# Fitting an antibody to a DUF4160 protein

An aspartate sits in a loop of this target, a bacterial DUF4160 domain-containing protein, with a leucine on one side and a proline on the other. An antibody Fv is modelled across that loop and the helices nearby. Nothing here is measured in an experiment: structures and binding effects alike are computational predictions.

Target sequence: MPTVLRFRGYRFHFYSDEGTEPPHIHIRCAEGECKFWLDPIALANNRGIPPHQVRVIERLVFAHQDLLWEKFNEFRHD

Starting design: VH: QVQLQQSGPRLVRPSQTLSLTCAISGDSISSRAVSWSWIRQSPSRGLEWLGRTYYLSSWLNDYAVSVKSRITVNPDTSRNQFTLQLNSVTPEDTALYYCARAKVTRGGKAFHYWGQGTLVTVSS VL: QSALTQPASVSGSPGQSITISCTGTSSDGGNLLYVTWYQQHPDKAPKVLLYYENKRASGVSSRFSGSKSGNTASLTISGLQAEDQADYHCSSRATIRTWVFGGGTKLTVL

Structure prediction before any mutation:
């Protein structure tokens, strides 16, 4: 539910009811949804996003890794 | 089962490069969501994480600030192993060196698999 | 020096409970995140005991428990046994990309 970042039609967000999973981020776009682990960065799940766009998202996750990590820890710390 | 086997010289002279190898069996060095680290242990400093390598479209590295200017961790995919190079060593680099594996989905990002350890002495 | 402070040694008698502390430095990246405890017997590599402050690794006795309050994590060993004599290390994430360890605690079982 909480949105961390919006960039070029990609919505980076968390789900409110997730358990104690490792640091991660969900990405939603028009084509579908995927999930990346943050450490090390790796694709966890992909539903409907074409391989080309998954690579774009991967680069964005890498570029924003520190922010996403910080927000994940703030979200889970509470 | 994952096993990490270390090799390399045990004596290195000051100002030279310390080089160690960690061979992996039971897993691929290119496995997703896995990172490969070097950690050392000395009586004066305890355990110290030095750096890691992992694959994300290309090989990436992260290094501890304390050794960042002197360290390189290299993958070798053809031999399924990775190496540590630590340049310009001093006697303060004398330690028991370990390689270790962490996987993002396994228990707290902890190091669950370790090599056997290699005691490296830096001395004239 | 170590970013995490542990007592150098702790001792206890069989059957007792003991606690080992791990404290981060207050003003820096000494924030305790994803605290892991390792047990290390002589001439052996460390073994994961607890992760995420209080989760036991597979096969670890319920005699081992952990907690965190503020900038201090604690490992408690109840019903102390001779085989618990070992070194104990805490670790935390300094950043998303790095780890820090405590200096280690030698536990002696009297």
């Amino acid at each position: 539910m909480p949105t961390v970042l919006r960039f070029r039609g990609y919505r980076f967000h968390f789900y409110s009811d997730e358990g104690t999973e490792p640091p991660h981020i969900h990405i939603r776009c028009a084509e579908g949804e995927c999930k990346f682990w943050l450490d090390p960065i790796a694709l966890a799940n992909n539903r409907g996003i074409p391989p080309h766009q998954v690579r774009v998202i991967e680069r964005l996750v890498f570029a924003h890794q520190d922010l996403l990590w910080e927000k994940f820890n703030e979200f889970r710390h509470d | 089962q994952v096993q990490l086997q270390q090799s390399g010289p045990r004596l290195v002279r000051p100002s030279q490069t310390l080089s160690l190898t960690c061979a992996i069996s039971g897993d691929s060095i290119s496995s997703r969501a896995v990172s490969w680290s070097w950690i050392r242990q000395s009586p004066s400093r305890g355990l110290e994480w030095l750096g890691r390598t992992y694959y994300l479209s290309s090989w990436l590295n992260d290094y501890a600030v304390s050794v960042k200017s002197r360290i390189t961790v290299n993958p070798d995919t053809s031999r399924n192993q990775f190496t540590l190079q630590l340049n310009s060593v001093t006697p303060e680099d004398t330690a028991l060196y370990y390689c270790a594996r962490a996987k993002v989905t396994r228990g707290g990002k902890a190091f669950h698999y370790w090599g056997q350890g290699t005691l490296v002495t830096v001395s004239s | 020096q170590s970013a995490l402070t542990q007592p150098a040694s702790v001792s206890g008698s069989p059957g007792q409970s003991i606690t080992i502390s791990c404290t981060g430095t207050s003003s820096d990246g000494g924030n305790l995140l994803y605290v892991t405890w390792y047990q290390q017997h002589p001439d052996k590599a460390p073994k994961v005991l607890l992760y995420y402050e209080n989760k036991r690794a597979s096969g670890v006795s319920s005699r081992f428990s952990g907690s965190k309050s503020g900038n201090t994590a604690s490992l408690t060993i109840s019903g102390l046994q001779a085989e618990d004599q070992a070194d104990y290390h805490c670790s935390s994430r300094a950043t998303i990309r790095t780890w820090v360890f405590g200096g280690g605690t030698k536990l002696t079982v009297l």

Numbering runs sequentially along each chain. Binder residues carry VH or VL, and all others belong to the target. Each mutant is made from and compared with the reference, the best design so far.

## The D39 loop and its neighbours

What happens with R to G at position 93 of VL, in CDR-L3? The mutant ranks lower, so the starting design remains the reference. VL R93 forms a salt bridge with D39 and rests against W69. Glycine can supply neither the charge nor the surface, a likely reason for the drop, although the mutant cannot be placed reliably on the target.

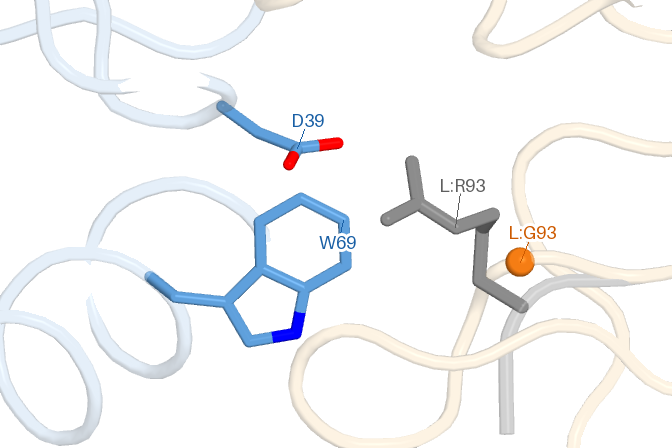
R to G at VL position 93, overlaid on the earlier pose, with the old side chain gray, the new residue orange, and target D39 and W69 blue. Only one of the repeated predictions is pictured each time, with dashes for its possible hydrogen bonds; the text goes by what most predictions agree on, which may be fewer bonds.

Does S to T at position 35 of VH, in CDR-H1, matter? Computed binding goes up sharply, and this mutant becomes the reference. Both side chains lie against P40, but threonine's extra methyl group may fit the proline ring more snugly. Elsewhere, VH K109 gains a salt bridge with D39, which could also contribute.

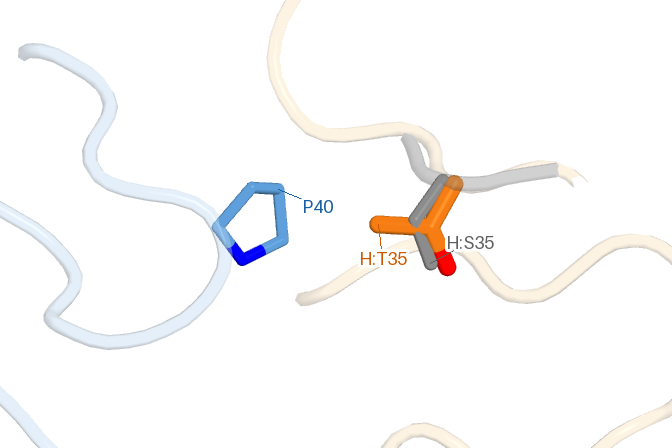
S to T at VH position 35, beside target P40.

How does T to D at position 105 of VH, in CDR-H3, fare? It ranks far lower and is dropped. Threonine leans on W37, whereas aspartate finds no lasting contact. Trading that packing for a charge beside an aromatic ring appears costly in this reference.

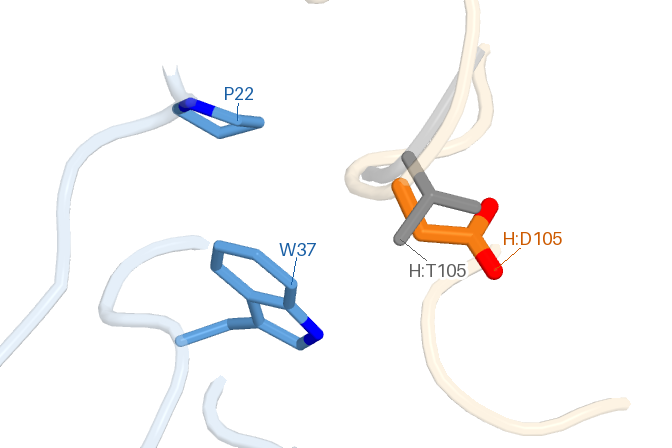
T to D at VH position 105, with target P22 and W37.

What about T to S at position 95 of VL, in CDR-L3? The ranking hardly moves, and the reference stays. Either residue only grazes W69, so the methyl group seems to have little to do here.

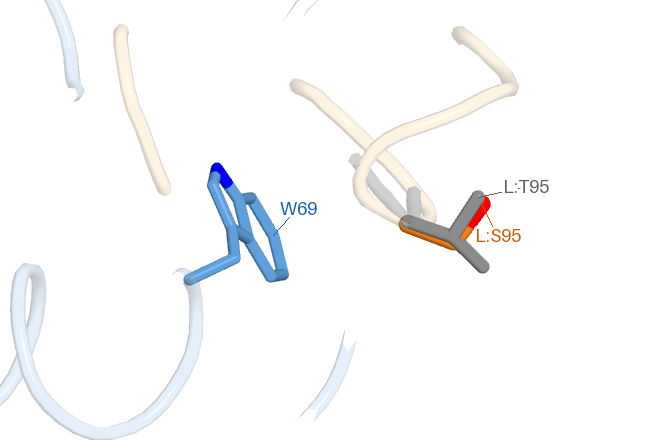
T to S at VL position 95, near target W69.

What comes of pairing V to T at position 34 with A to P at position 110, in CDR-H1 and CDR-H3 of VH? The pair is more likely to bind, by the model, and both substitutions carry forward. VH position 34 only brushes P40 before and after, and VH position 110 has no stable contact either way. Elsewhere, VH R106 settles against E21, while VH T105 loses its packing with W37 and VL Y34 its packing with N73. These contacts do not clearly explain the gain, and neither substitution can be credited alone.

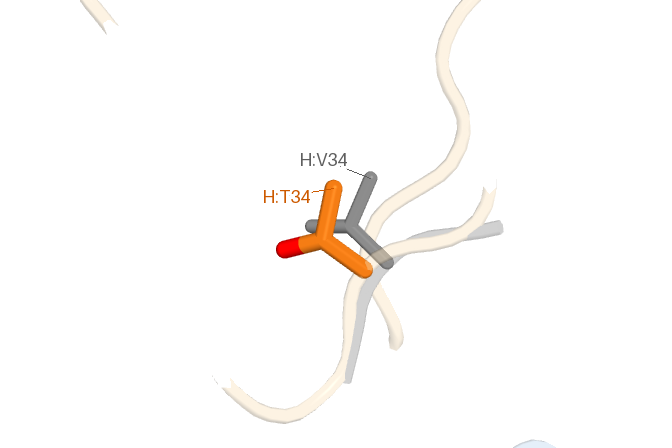
V to T at VH position 34, with no target residue near enough to draw.

## The nonpolar patches and their borders

How does VH take L to F at position 56, in CDR-H2, together with V to L at position 104, in CDR-H3? Computed binding goes down, and neither is kept. VH F56 meets I41, E58 and F62, as the leucine does. VH L104 retains P22 and W37 but gives up valine's contact with P40, and VH R106 stops packing against E21. The larger side chains may fit less neatly, though their effects cannot be separated.

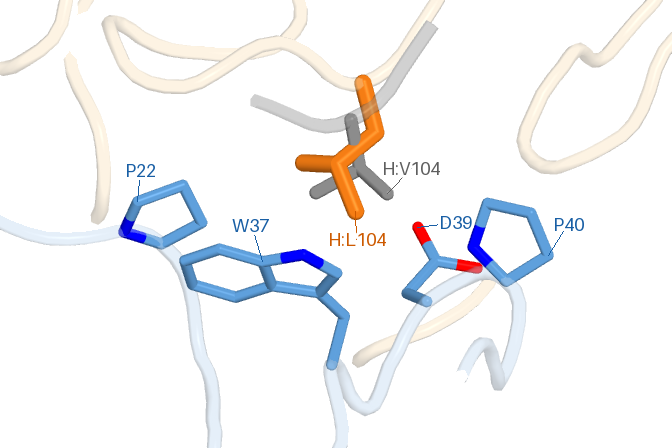
V to L at VH position 104, among target P22, W37, D39 and P40.

What if T to M at position 34 of VH accompanies I to V at position 96 of VL, in CDR-L3? This mutant ranks far lower, leaving the reference in place. VL I96 touches L38, D39 and W69, while the shorter valine touches Q65 and W69. VH M34 still only skims P40, and VH V104 loses P22. A looser hold on the target's loops may explain the fall, but either substitution could be responsible.

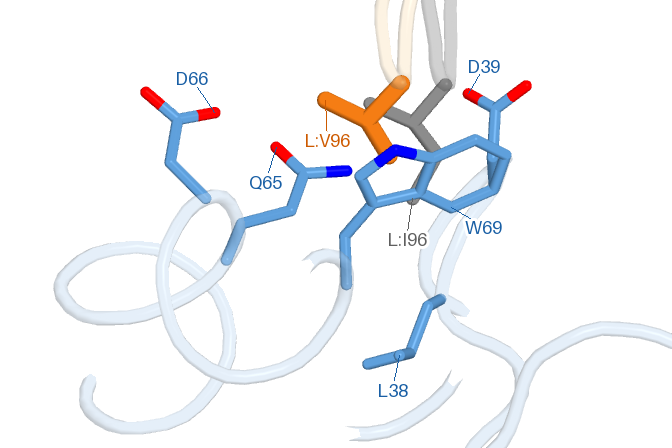
I to V at VL position 96, with target L38, D39, Q65, D66 and W69.

Where do T to S at position 35 and R to E at position 106, in CDR-H1 and CDR-H3 of VH, leave the design? It is much less likely to bind, by the model, and both are discarded. VH R106 forms a salt bridge with E21, despite lying near the positive K35. Glutamate, which E21 would be expected to repel, holds no contact, and VH S35 scarcely reaches P40. The binder also shifts, separating VH L56 from F62, VL Y52 from E21 and VL I96 from D39. Because the serine undoes an earlier large gain, the charge reversal cannot be assigned all the blame.

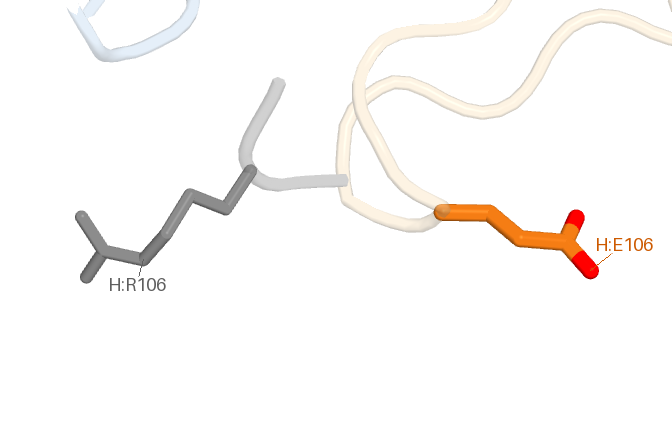
R to E at VH position 106, with the old binder overlaid on the new pose and no target residue near enough to draw.

What follows from Y to V at position 34 and K to Q at position 55, in CDR-L1 and CDR-L2 of VL? The mutant ranks lower and is set aside. VL Y34 lies against P23 and hydrogen-bonds to N73; valine, shorter and without a hydroxyl, meets W69 instead. VL Q55 makes closer contact with T20, while VL I96 loses L38. The missing tyrosine is a plausible cause, though it is not tested alone.

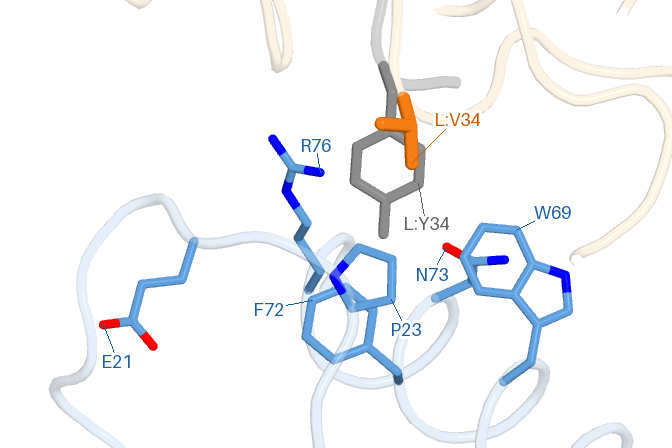
Y to V at VL position 34, with target residues including P23, W69 and N73.

And T to Y at position 34 with L to V at position 56, both in VH? Computed binding goes down steeply, so the reference holds. There, VH T34 sits at the fringe of P40 and VH L56 covers I41, E58 and F62. The mutant has no dependable placement, so crowding by tyrosine or lost reach with valine remains conjecture.

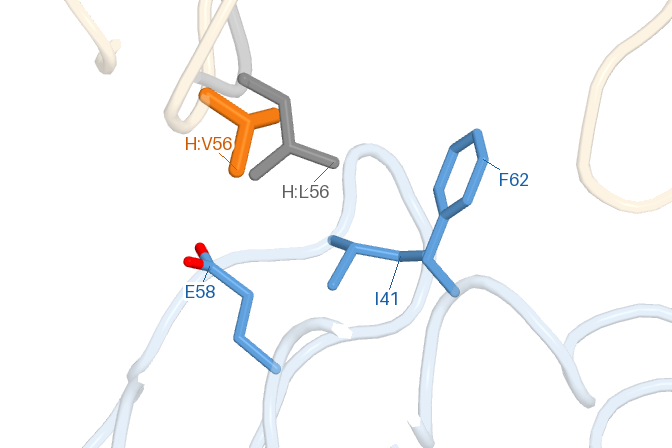
L to V at VH position 56, with target I41, E58 and F62.

## Around P22 and the W69 helix

What does Y to H at position 52 of VL, in CDR-L2, do? It ranks about level with the reference and is not adopted. Tyrosine lies along T20, E21 and P22. Histidine keeps E21 and P22 and hydrogen-bonds to the backbone of T20, apparently an even exchange between flat rings.

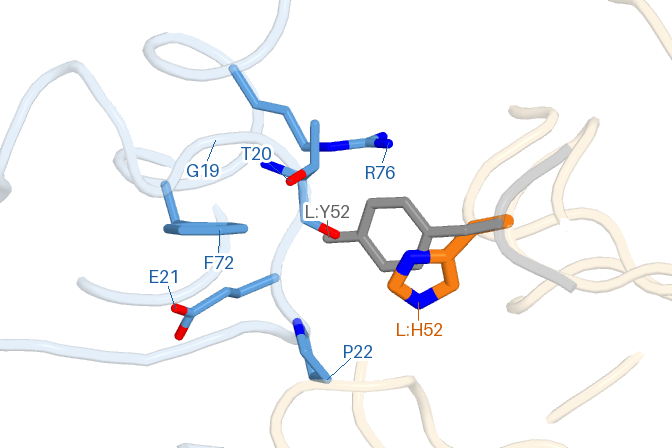
Y to H at VL position 52, with target residues including T20, E21 and P22.

How about V to R at position 104 of VH? By the model, this mutant is far less likely to bind, and valine stays. VH V104 nestles among P22, W37 and P40, a nonpolar setting that probably suits a long, charged side chain poorly. The mutant's position on the target is too uncertain to show what arginine touches.

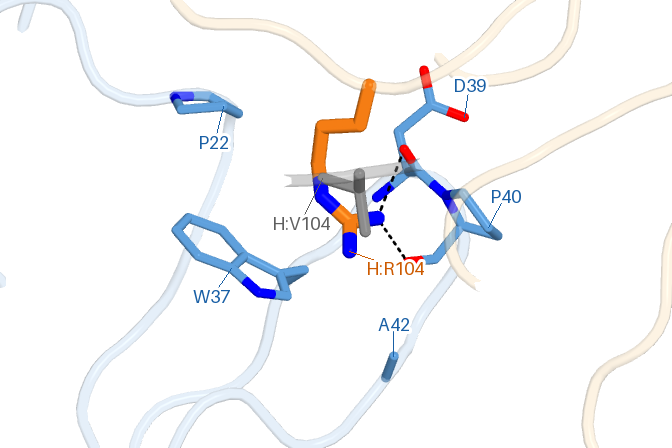
V to R at VH position 104, with target P22, W37, D39, P40 and A42.

What results when L to F at position 33, in CDR-L1, joins I to V at position 96, both in VL? Computed binding is essentially unchanged, as is the reference. VL position 33 trades W69 for N73, and VL position 96 trades L38 for Q65 while keeping D39 and W69. New packing appears between VL Y34 and F72 and between VL R93 and D39. Valine is thus tolerated in this company, which suggests that its earlier poor showing involves VH M34, or that phenylalanine compensates here.

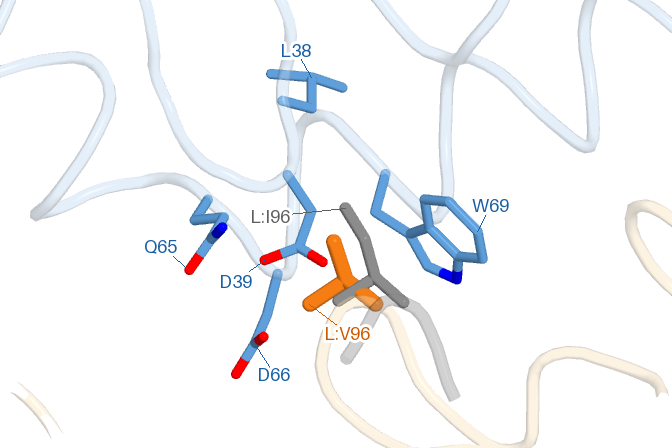
I to V at VL position 96, beside target L38, D39, Q65, D66 and W69.

What happens when T to D at position 105 of VH and T to S at position 95 of VL are combined? The mutant ranks higher and becomes the reference. VH D105 only brushes W37, and VL S95 remains at the edge of W69. VL Y34 regains its packing with N73, while VH R106 loses its packing with E21. Why does aspartate fare differently now? In the design it enters, VH T105 already makes only glancing contact with P22 and W37, so there may be less to lose. That leaves the gain itself without a clear explanation, and it belongs to the pair.

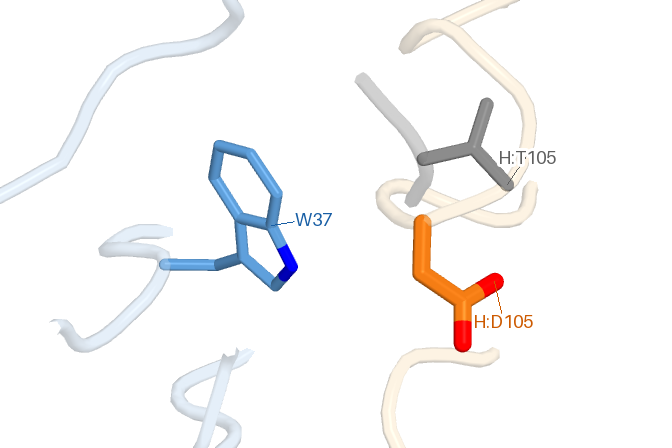
T to D at VH position 105, near target W37.

Does K to N at position 109 of VH, in CDR-H3, with E to D at position 53 of VL, in CDR-L2, change the picture? The ranking is much the same, and neither is carried forward. VH K109 has no lasting contact in this reference, whereas asparagine hydrogen-bonds to the backbone of D39, and VH R106 again rests against E21. The shorter VL D53, however, loses glutamate's salt bridge with R76. The gains and the loss may cancel.

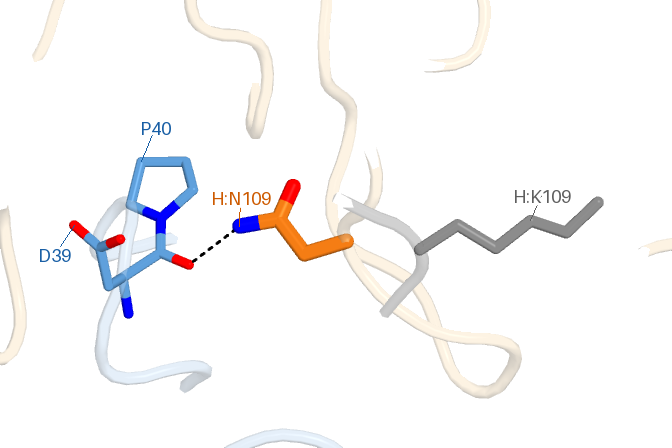
K to N at VH position 109, with target D39 and P40.

## The whole interface

The best design overall carries VH T34, VH T35, VH D105, VH P110 and VL S95. It ranks far higher than the start, and its interface is predicted with confidence.

Final design: VH: QVQLQQSGPRLVRPSQTLSLTCAISGDSISSRATTWSWIRQSPSRGLEWLGRTYYLSSWLNDYAVSVKSRITVNPDTSRNQFTLQLNSVTPEDTALYYCARAKVDRGGKPFHYWGQGTLVTVSS VL: QSALTQPASVSGSPGQSITISCTGTSSDGGNLLYVTWYQQHPDKAPKVLLYYENKRASGVSSRFSGSKSGNTASLTISGLQAEDQADYHCSSRASIRTWVFGGGTKLTVL

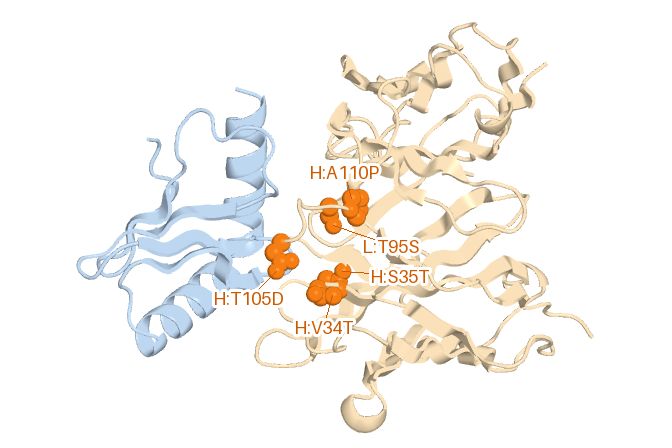
The final complex, with the target pale blue, the binder pale orange and the side chains that differ from the start as orange spheres.

The predictions favor positive charge at D39, supplied by VH R52 and VL R93, surrounded by close packing. Threonine at VH position 35 and the ring of VH Y54 meet P40, compact VH V104 fits among P22, W37 and P40, and branched VL I96 spans L38 and W69.

Farther out, the favored design places the leucines VH L56 and VH L60 against F62, a flat ring at VL position 52 along T20 to P22, and VL Y34 within hydrogen-bonding reach of N73. VH S57 pairs with E58, VL R97 with Q65 and D66, and VL E53 with R76, though none of these polar pairings is tested alone.

The predictions argue most directly against glycine at VL position 93, serine at VH position 35 and arginine at VH position 104. Paired substitutions also cast doubt on bulky residues at VH position 34, a negative charge at VH position 106 and removal of VL Y34. Aspartate at VH position 105 appears in both a large loss and a gain, so it needs judging in the design that will carry it.